Biochemist: The target is the co-chaperonin GroES: MIVKPIGERVLLKHQKKEEVTKGGIYIPESARQEKKEGIVVAVGTFEDGKELPLKKDDHVIYGGYQADEIEIDDEKYIFVDFKDILATVVEE

The starting design is a 78-residue minibinder: MSPEQRNYEDNIASRESFVRMFERLVRERGSPKNRRALEIARIALSFTRRQFKKYLERVIREGGGSPSVNAALAALNQ

Predicted structure:
Amino acid sequence: MIVKPIGERVLLKHQKKEEVTKGGIYIPESARQEKKEGIVVAVGTFEDGKELPLKKDDHVIYGGYQADEIEIDDEKYIFVDFKDILATVVEE
Amino acid sequence: MSPEQRNYEDNIASRESFVRMFERLVRERGSPKNRRALEIARIALSFTRRQFKKYLERVIREGGGSPSVNAALAALNQ
Repeated sequence: MIVKPIGERVLLKHQKKEEVTKGGIYIPESARQEKKEGIVVAVGTFEDGKELPLKKDDHVIYGGYQADEIEIDDEKYIFVDFKDILATVVEE
Repeated sequence: MSPEQRNYEDNIASRESFVRMFERLVRERGSPKNRRALEIARIALSFTRRQFKKYLERVIREGGGSPSVNAALAALNQ
């Protein structure tokens, strides 16, 4: 099943925090509070129709209280506004 | 300051920090992954600044202007 977000939103799958440390996370101190992580499943578009600059399987950190959880086939996914995507996780 | 304005300002500060961090990382190791991370961070910062500007302009149109709103809008226009 493929879900395509409408608008400036990103569909994420939950990520365990230990993968963040294992992946060589680069998190500035200002972003360390209560931040959540996810793996990109699908992306929406900017208002002008250009695709958001993320791709499937990107590992991201996001903030805010704007996640709408959905459950598909016993797996939990969340919609997150792109404005709340803080950074991508990169390996060292 | 409204909770929404505070959320925007916090998100912008975080993105500015990530941009600085990735700029340093690219200077040290300019790998394709690091350059992509920097590009994404810059795009995210620019997008959030535009969204914040739209929010502030709407607040002013609706009669909710204040010193903090006006100061934030002035900073975005620099």

Where does it sit?

Structural biologist: Its first helix lies against the target's Phe82 to Ala87 stretch, Ile61 and the segment around Pro28. Its second helix reaches the target's Glu8, Phe46, Glu47, Pro53 to Lys55, Asp58, Phe82, Lys83 and Thr88. These structures and all changes in binding are computed, not measured in a laboratory.

Biochemist: With that as the working design, what about leucine in place of the binder's Met21?

Structural biologist: Met21, on the first helix, rests against the target's Tyr26 and Pro28. The modelled interaction stays about the same. Leucine finds no lasting partner, suggesting that the methionine's contacts contribute little. The mutation is not kept.

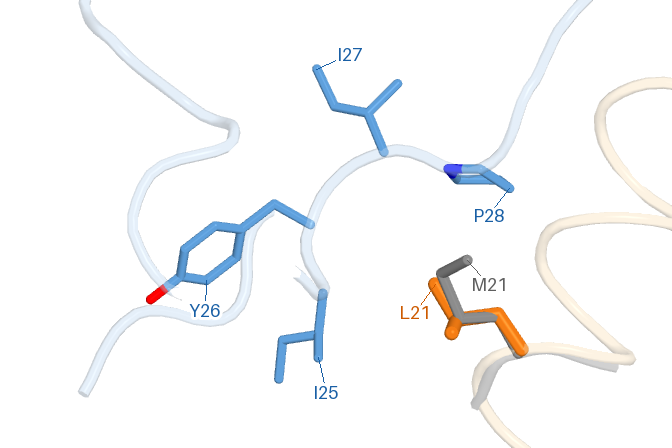
Leucine in place of Met21 near the target's Tyr26 and Pro28, with the old side chain gray, the new one orange and target residues blue. In every panel, a dashed line is a polar contact in that particular model; the description keeps to bonds found in a majority of the models.

Biochemist: And isoleucine in place of Phe47?

Structural biologist: This second-helix ring sits among the target's Glu8, Phe46, Phe82 and Lys83. The modelled interaction gets weaker, and the variant cannot be placed reliably. A branched aliphatic side chain may be a poor substitute for a flat ring beside aromatic neighbours.

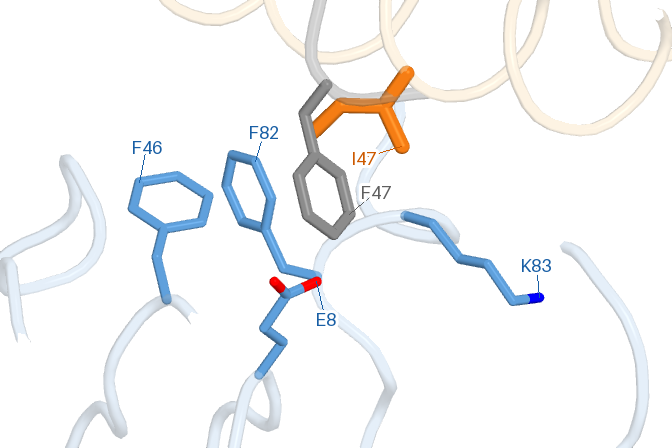
Isoleucine in place of Phe47, with the target's Glu8, Phe46, Phe82 and Lys83.

Biochemist: What does valine in place of Phe47 do among those same neighbours?

Structural biologist: It also weakens the modelled interaction, leaving the binder's position uncertain. Valine is smaller still, and hydrophobicity alone appears insufficient here. Phe47 stays.

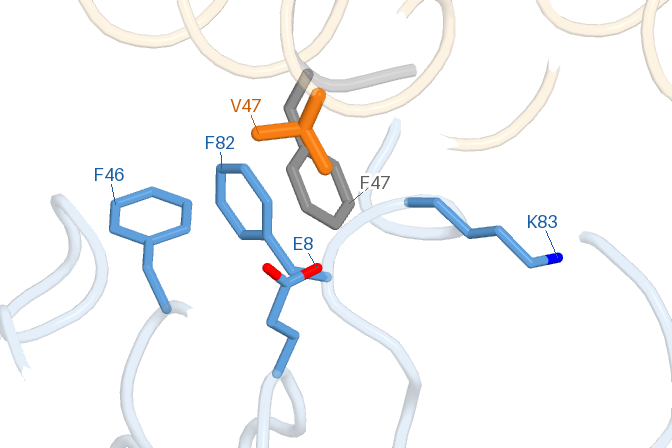
Valine in place of Phe47, with the target's Glu8, Phe46, Phe82 and Lys83.

Biochemist: How about phenylalanine in place of Ser14 together with tyrosine in place of Arg36?

Structural biologist: Ser14, on the first helix, grazes the target's Ser30, Ala31 and Leu86. Arg36, on the second, forms a salt bridge with the target's Asp58 while lying against its similarly charged Lys55. The pair weakens the modelled interaction, and no dependable arrangement emerges. Crowding at position 14 or loss of the bridge could be responsible.

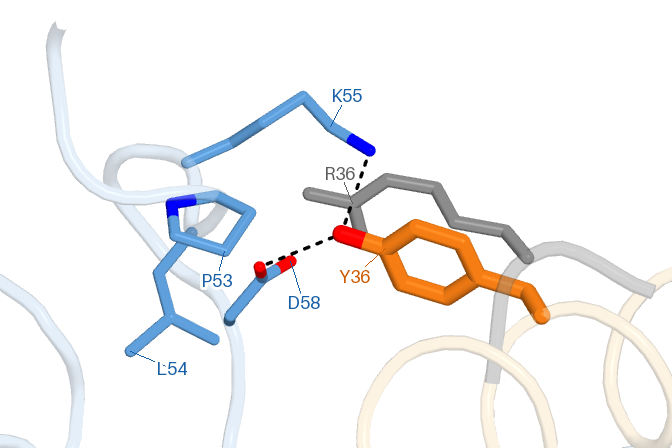
Tyrosine in place of Arg36, with the target's Lys55 and Asp58.

Biochemist: What happens with tyrosine in place of Ile40?

Structural biologist: Ile40 extends from the second helix onto the target's Leu54 and Thr88. The modelled interaction is weaker with this variant. Its placement is too uncertain to read contacts from, but a long ring with a polar tip may not fit where the compact isoleucine does.

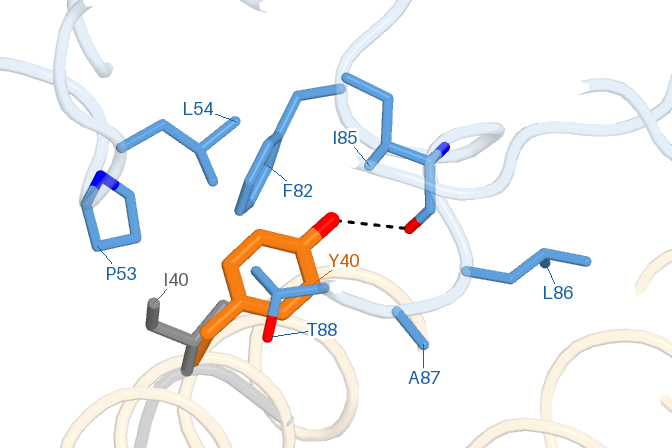
Tyrosine in place of Ile40, with the target's Leu54, Phe82 and Thr88.

Biochemist: And aspartate in place of Met21, combined with isoleucine in place of Arg36?

Structural biologist: The methionine meets the target's Tyr26 and Pro28, and the arginine its Lys55 and Asp58. The modelled interaction gets weaker, without a trustworthy binding geometry. Both variants lacking Arg36 give up its salt bridge, which hints that it matters, but each has another mutation that could be to blame.

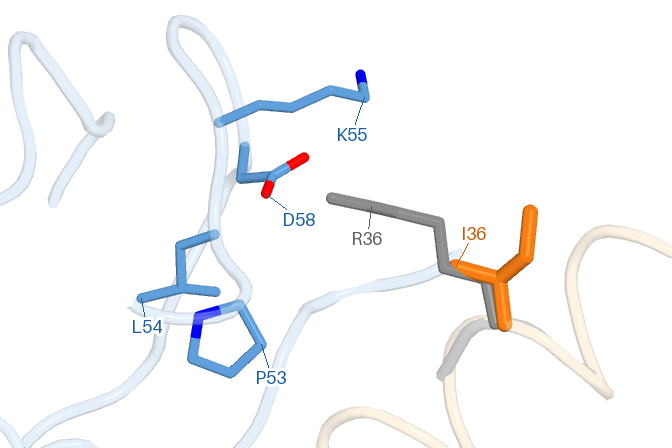
Isoleucine in place of Arg36 near the target's Lys55 and Asp58, with the variant laid onto the earlier design's pose.

Biochemist: What about tyrosine in place of Met21, by itself?

Structural biologist: Replacing that methionine beside the target's Tyr26 and Pro28 leaves the modelled interaction essentially unchanged. The new ring touches only Tyr26. The position seems to accept different large side chains without benefiting, so Met21 remains.

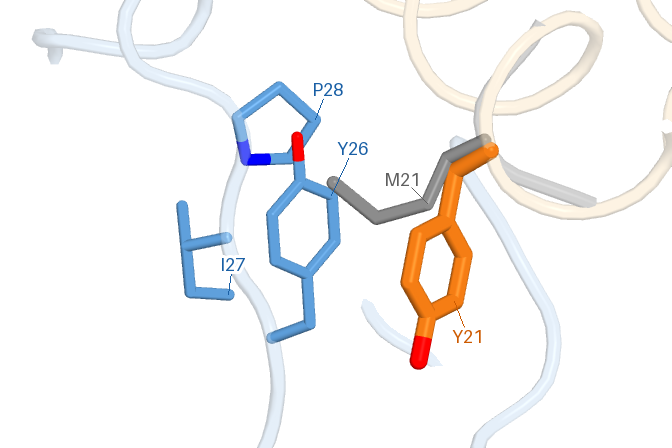
Tyrosine in place of Met21, with the target's Tyr26, Ile27 and Pro28.

Biochemist: Suppose there is glycine in place of Phe18 and asparagine in place of Phe47?

Structural biologist: Phe18, on the first helix, nestles among the target's Ile27, Pro28, Ala31, Ile61, Leu86 and Ala87, while Phe47 occupies the patch around the target's Phe46 and Phe82. The result is a weaker modelled interaction and no reliable placement. Removing both rings probably strips away nonpolar packing, and glycine can loosen a helix, though the effects cannot be separated.

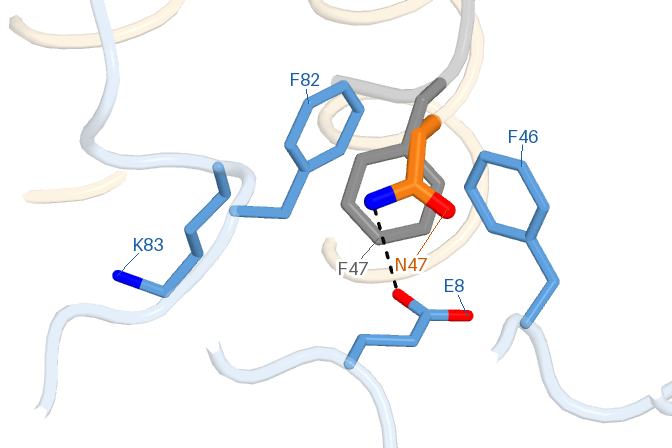
Asparagine in place of Phe47, with the target's Glu8, Phe46, Phe82 and Lys83.

Biochemist: What comes of glutamine in place of Asn7 with histidine in place of Ser17?

Structural biologist: Both are on the first helix. Asn7 brushes the target's Lys83 and Asp84, and Ser17 touches its Pro28 and hydrogen-bonds to its Ser30. The modelled interaction holds about level. Gln7 reaches the target's Gly64 and Tyr65, but His17 has no stable contact, and the binder's Phe18 and Met21 lose packing around the target's Pro28. Gains and losses may cancel, and neither mutation is kept.

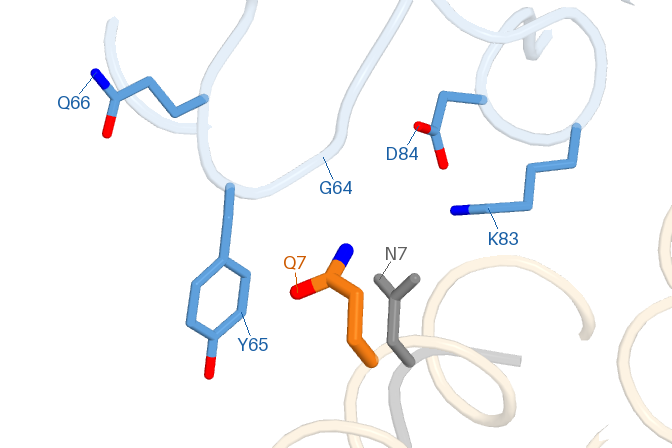
Glutamine in place of Asn7, with the target's Gly64, Tyr65, Lys83 and Asp84.

Biochemist: And arginine in place of Gln51?

Structural biologist: Gln51, on the second helix, only skims the target's Glu8. There is little change in the modelled interaction, so Gln51 stays. Arginine forms salt bridges with the target's Glu8 and Asp81, but the first helix loses some packing against the target's Leu86 and Pro28, which may offset them.

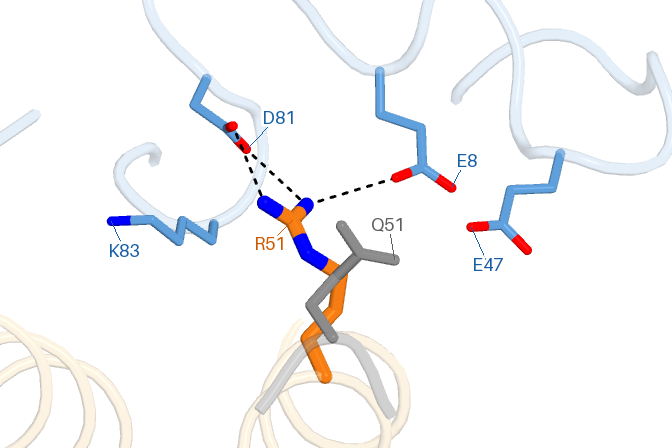
Arginine in place of Gln51, with the target's Glu8 and Asp81.

Biochemist: What about lysine in place of Arg15?

Structural biologist: Arg15, on the first helix, hydrogen-bonds to the target's backbone at Phe82, Lys83 and Ile85, and leans on its Lys83, Asp84 and Leu86. The modelled interaction gets much stronger, and this variant becomes the working design. Lysine retains the Lys83 bond and Leu86 packing, while the binder's Asn11 gains a bond to the Lys83 backbone. A slimmer tip may let the helix settle better, even though the residue itself makes fewer contacts.

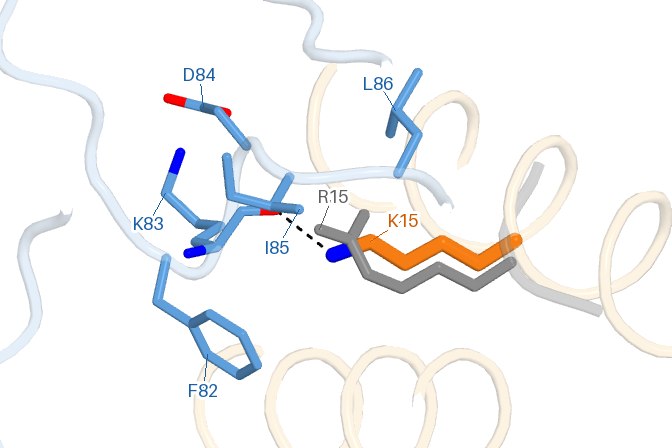
Lysine in place of Arg15, with the target's Phe82 through Leu86.

Biochemist: From there, what about valine in place of Asn34 plus histidine in place of Phe47?

Structural biologist: Asn34, on the second helix, is just within reach of the target's Val90, and Phe47 lies against its Glu8, Phe46, Phe82 and Lys83. Together the mutations strengthen the modelled interaction, and both are carried forward. Histidine preserves that packing and hydrogen-bonds to Glu8, while valine only grazes the target's Val90 and Glu92. The binder's Asn7 also gains a bond to the target's Asp84, and Asn11 and Ser14 settle onto the target's Leu86. A flat ring plausibly fits where isoleucine and valine do not, but neither mutation can take sole credit.

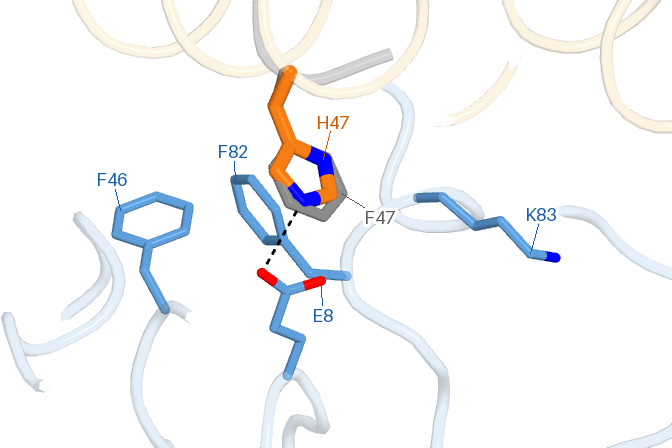
Histidine in place of Phe47, with the target's Glu8, Phe46, Phe82 and Lys83.

Biochemist: How does tyrosine in place of Phe22 fare?

Structural biologist: In the working design, this first-helix ring rests on the target's Val90. The modelled interaction is about as strong as before. Tyrosine keeps that contact and bonds to the target's Thr88 backbone, perhaps merely repaying the cost of taking its hydroxyl out of water. Phe22 stays.

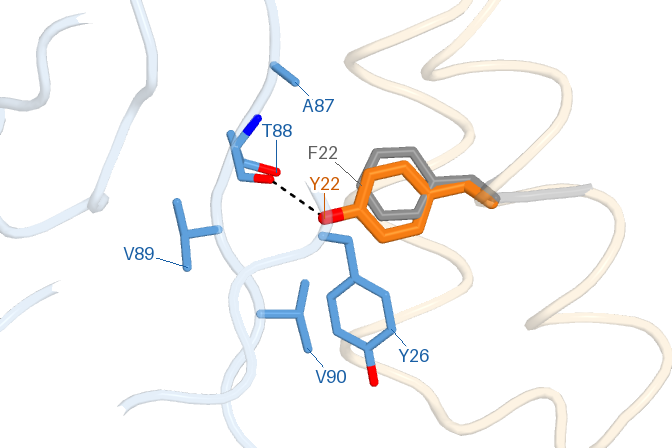
Tyrosine in place of Phe22, with the target's Thr88 and Val90.

Biochemist: And tryptophan in place of Phe18?

Structural biologist: Phe18 now sits against the target's Ile61, Leu86 and Ala87. This mutation weakens the modelled interaction. Tryptophan still reaches Ile61 and Ala87, but both it and the binder's Ser14 lose Leu86. The larger ring probably props the helix away from that leucine.

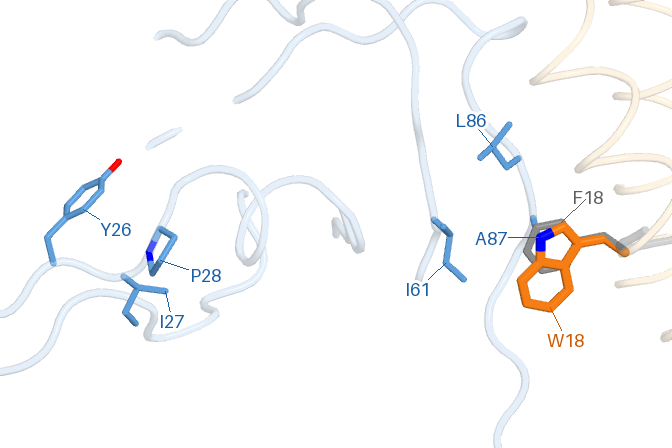
Tryptophan in place of Phe18, with the target's Ile61, Leu86 and Ala87.

Biochemist: What about phenylalanine in place of Leu25?

Structural biologist: Leu25, on the first helix, has no consistent partner on the target. The modelled interaction hardly moves. Phenylalanine finds no partner either, so its bulk seems to go unused, and it is not adopted.

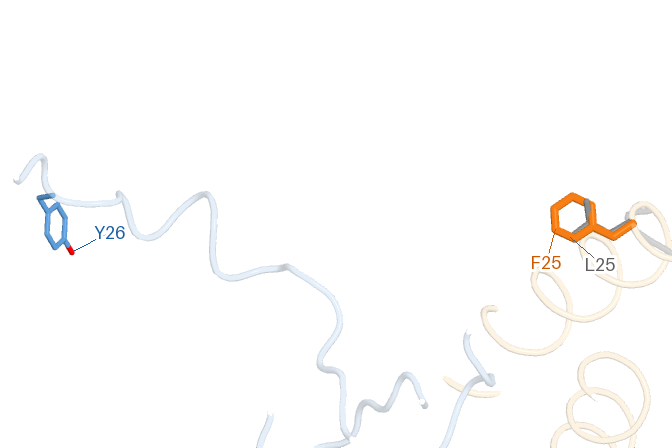
Phenylalanine in place of Leu25, with the target's Tyr26.

Biochemist: What does glutamine in place of Lys15 do?

Structural biologist: Lys15 at this stage bonds to the target's backbone at Lys83 and Ile85 and touches its Leu86. The modelled interaction gets stronger, so glutamine joins the working design. It keeps the Ile85 bond and Leu86 contact. On the second helix, Ile43 gains the target's Phe82, and Thr48 packs against the target's Lys83 and bonds to its backbone. The binder's Arg29 loses a salt bridge to the target's Glu92, and His47 its bond to the target's Glu8. Positive charge seems unnecessary at position 15, where a compact hydrogen-bond donor may let both helices fit better.

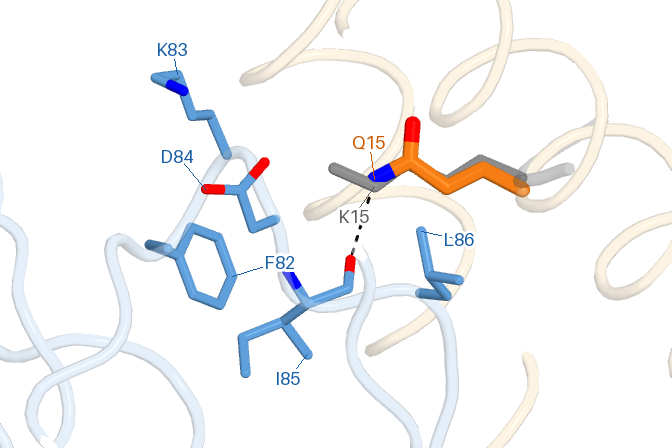
Glutamine in place of Lys15, with the target's Phe82 through Leu86.

Biochemist: And tryptophan in place of Ile43?

Structural biologist: Ile43 lies against the target's Pro53 and Phe82. The modelled interaction becomes much weaker. Yet tryptophan keeps both partners and adds the target's Phe46, and the binder's His47 regains its Glu8 bond. The contacts do not explain the loss, though strain from the bulky ring is possible.

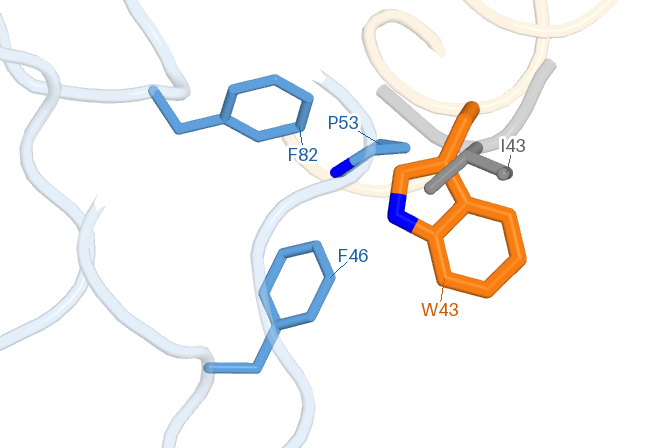
Tryptophan in place of Ile43, with the target's Phe46, Pro53 and Phe82.

Biochemist: How about valine in place of Glu4?

Structural biologist: Glu4, early in the first helix, makes only glancing contact with the target's Tyr65. The modelled interaction is much the same. Valine makes no persistent contact, as might be expected at the rim of the site, and Glu4 remains.

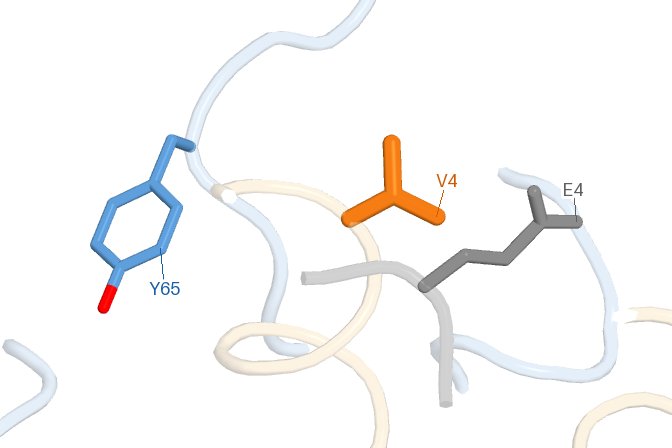
Valine in place of Glu4, with the target's Tyr65.

Biochemist: And isoleucine in place of Lys54?

Structural biologist: This second-helix lysine forms a salt bridge with the target's Glu47. No appreciable change appears in the modelled interaction. Isoleucine loses the bridge and finds no replacement, suggesting that the charge pair contributes little. Lys54 is retained.

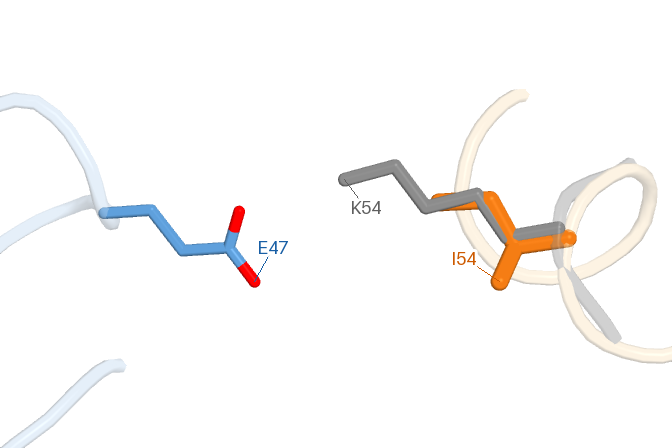
Isoleucine in place of Lys54, with the target's Glu47.

Biochemist: Which design comes out best overall?

Structural biologist: The one with glutamine in place of Arg15, valine in place of Asn34 and histidine in place of Phe47. Its modelled interaction is much stronger than the starting design's, and its interface is predicted with confidence.

Its sequence is: MSPEQRNYEDNIASQESFVRMFERLVRERGSPKVRRALEIARIALSHTRRQFKKYLERVIREGGGSPSVNAALAALNQ

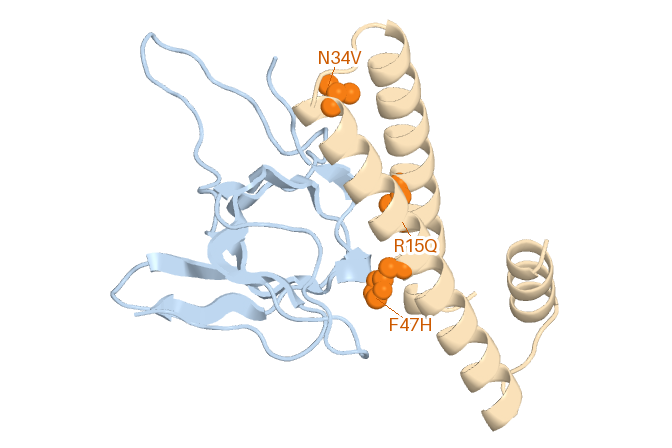
The whole final complex, with the target pale blue, the binder pale orange and side chains that differ from the start as orange spheres.

Biochemist: So what does this target want from a binder?

Structural biologist: The predictions favor two helices fitted around the target's Phe82 to Thr88. On the first, Asn7, Asn11 and Gln15 supply hydrogen bonds to the target's Asp84 and nearby backbone, with glutamine preferred to lysine at position 15, and lysine to arginine. Phe18 covers the target's Ile61, Leu86 and Ala87.

On the second helix, they favor compact hydrophobic side chains such as isoleucine at positions 40 and 43, and a flat ring at 47 against the target's Phe46 and Phe82, although histidine's advantage is seen only alongside Val34. The binder's Thr48 adds a bond to the target's backbone, and Arg36 is probably worth keeping opposite the target's Asp58.

The mutations at binder positions 4, 22, 25, 51 and 54, and the single ones at 21, make little predicted difference, even when they add a hydrogen bond or salt bridge. What the predictions disfavor is removing the ring at 47 or putting larger aromatic side chains at 18, 40 and especially 43.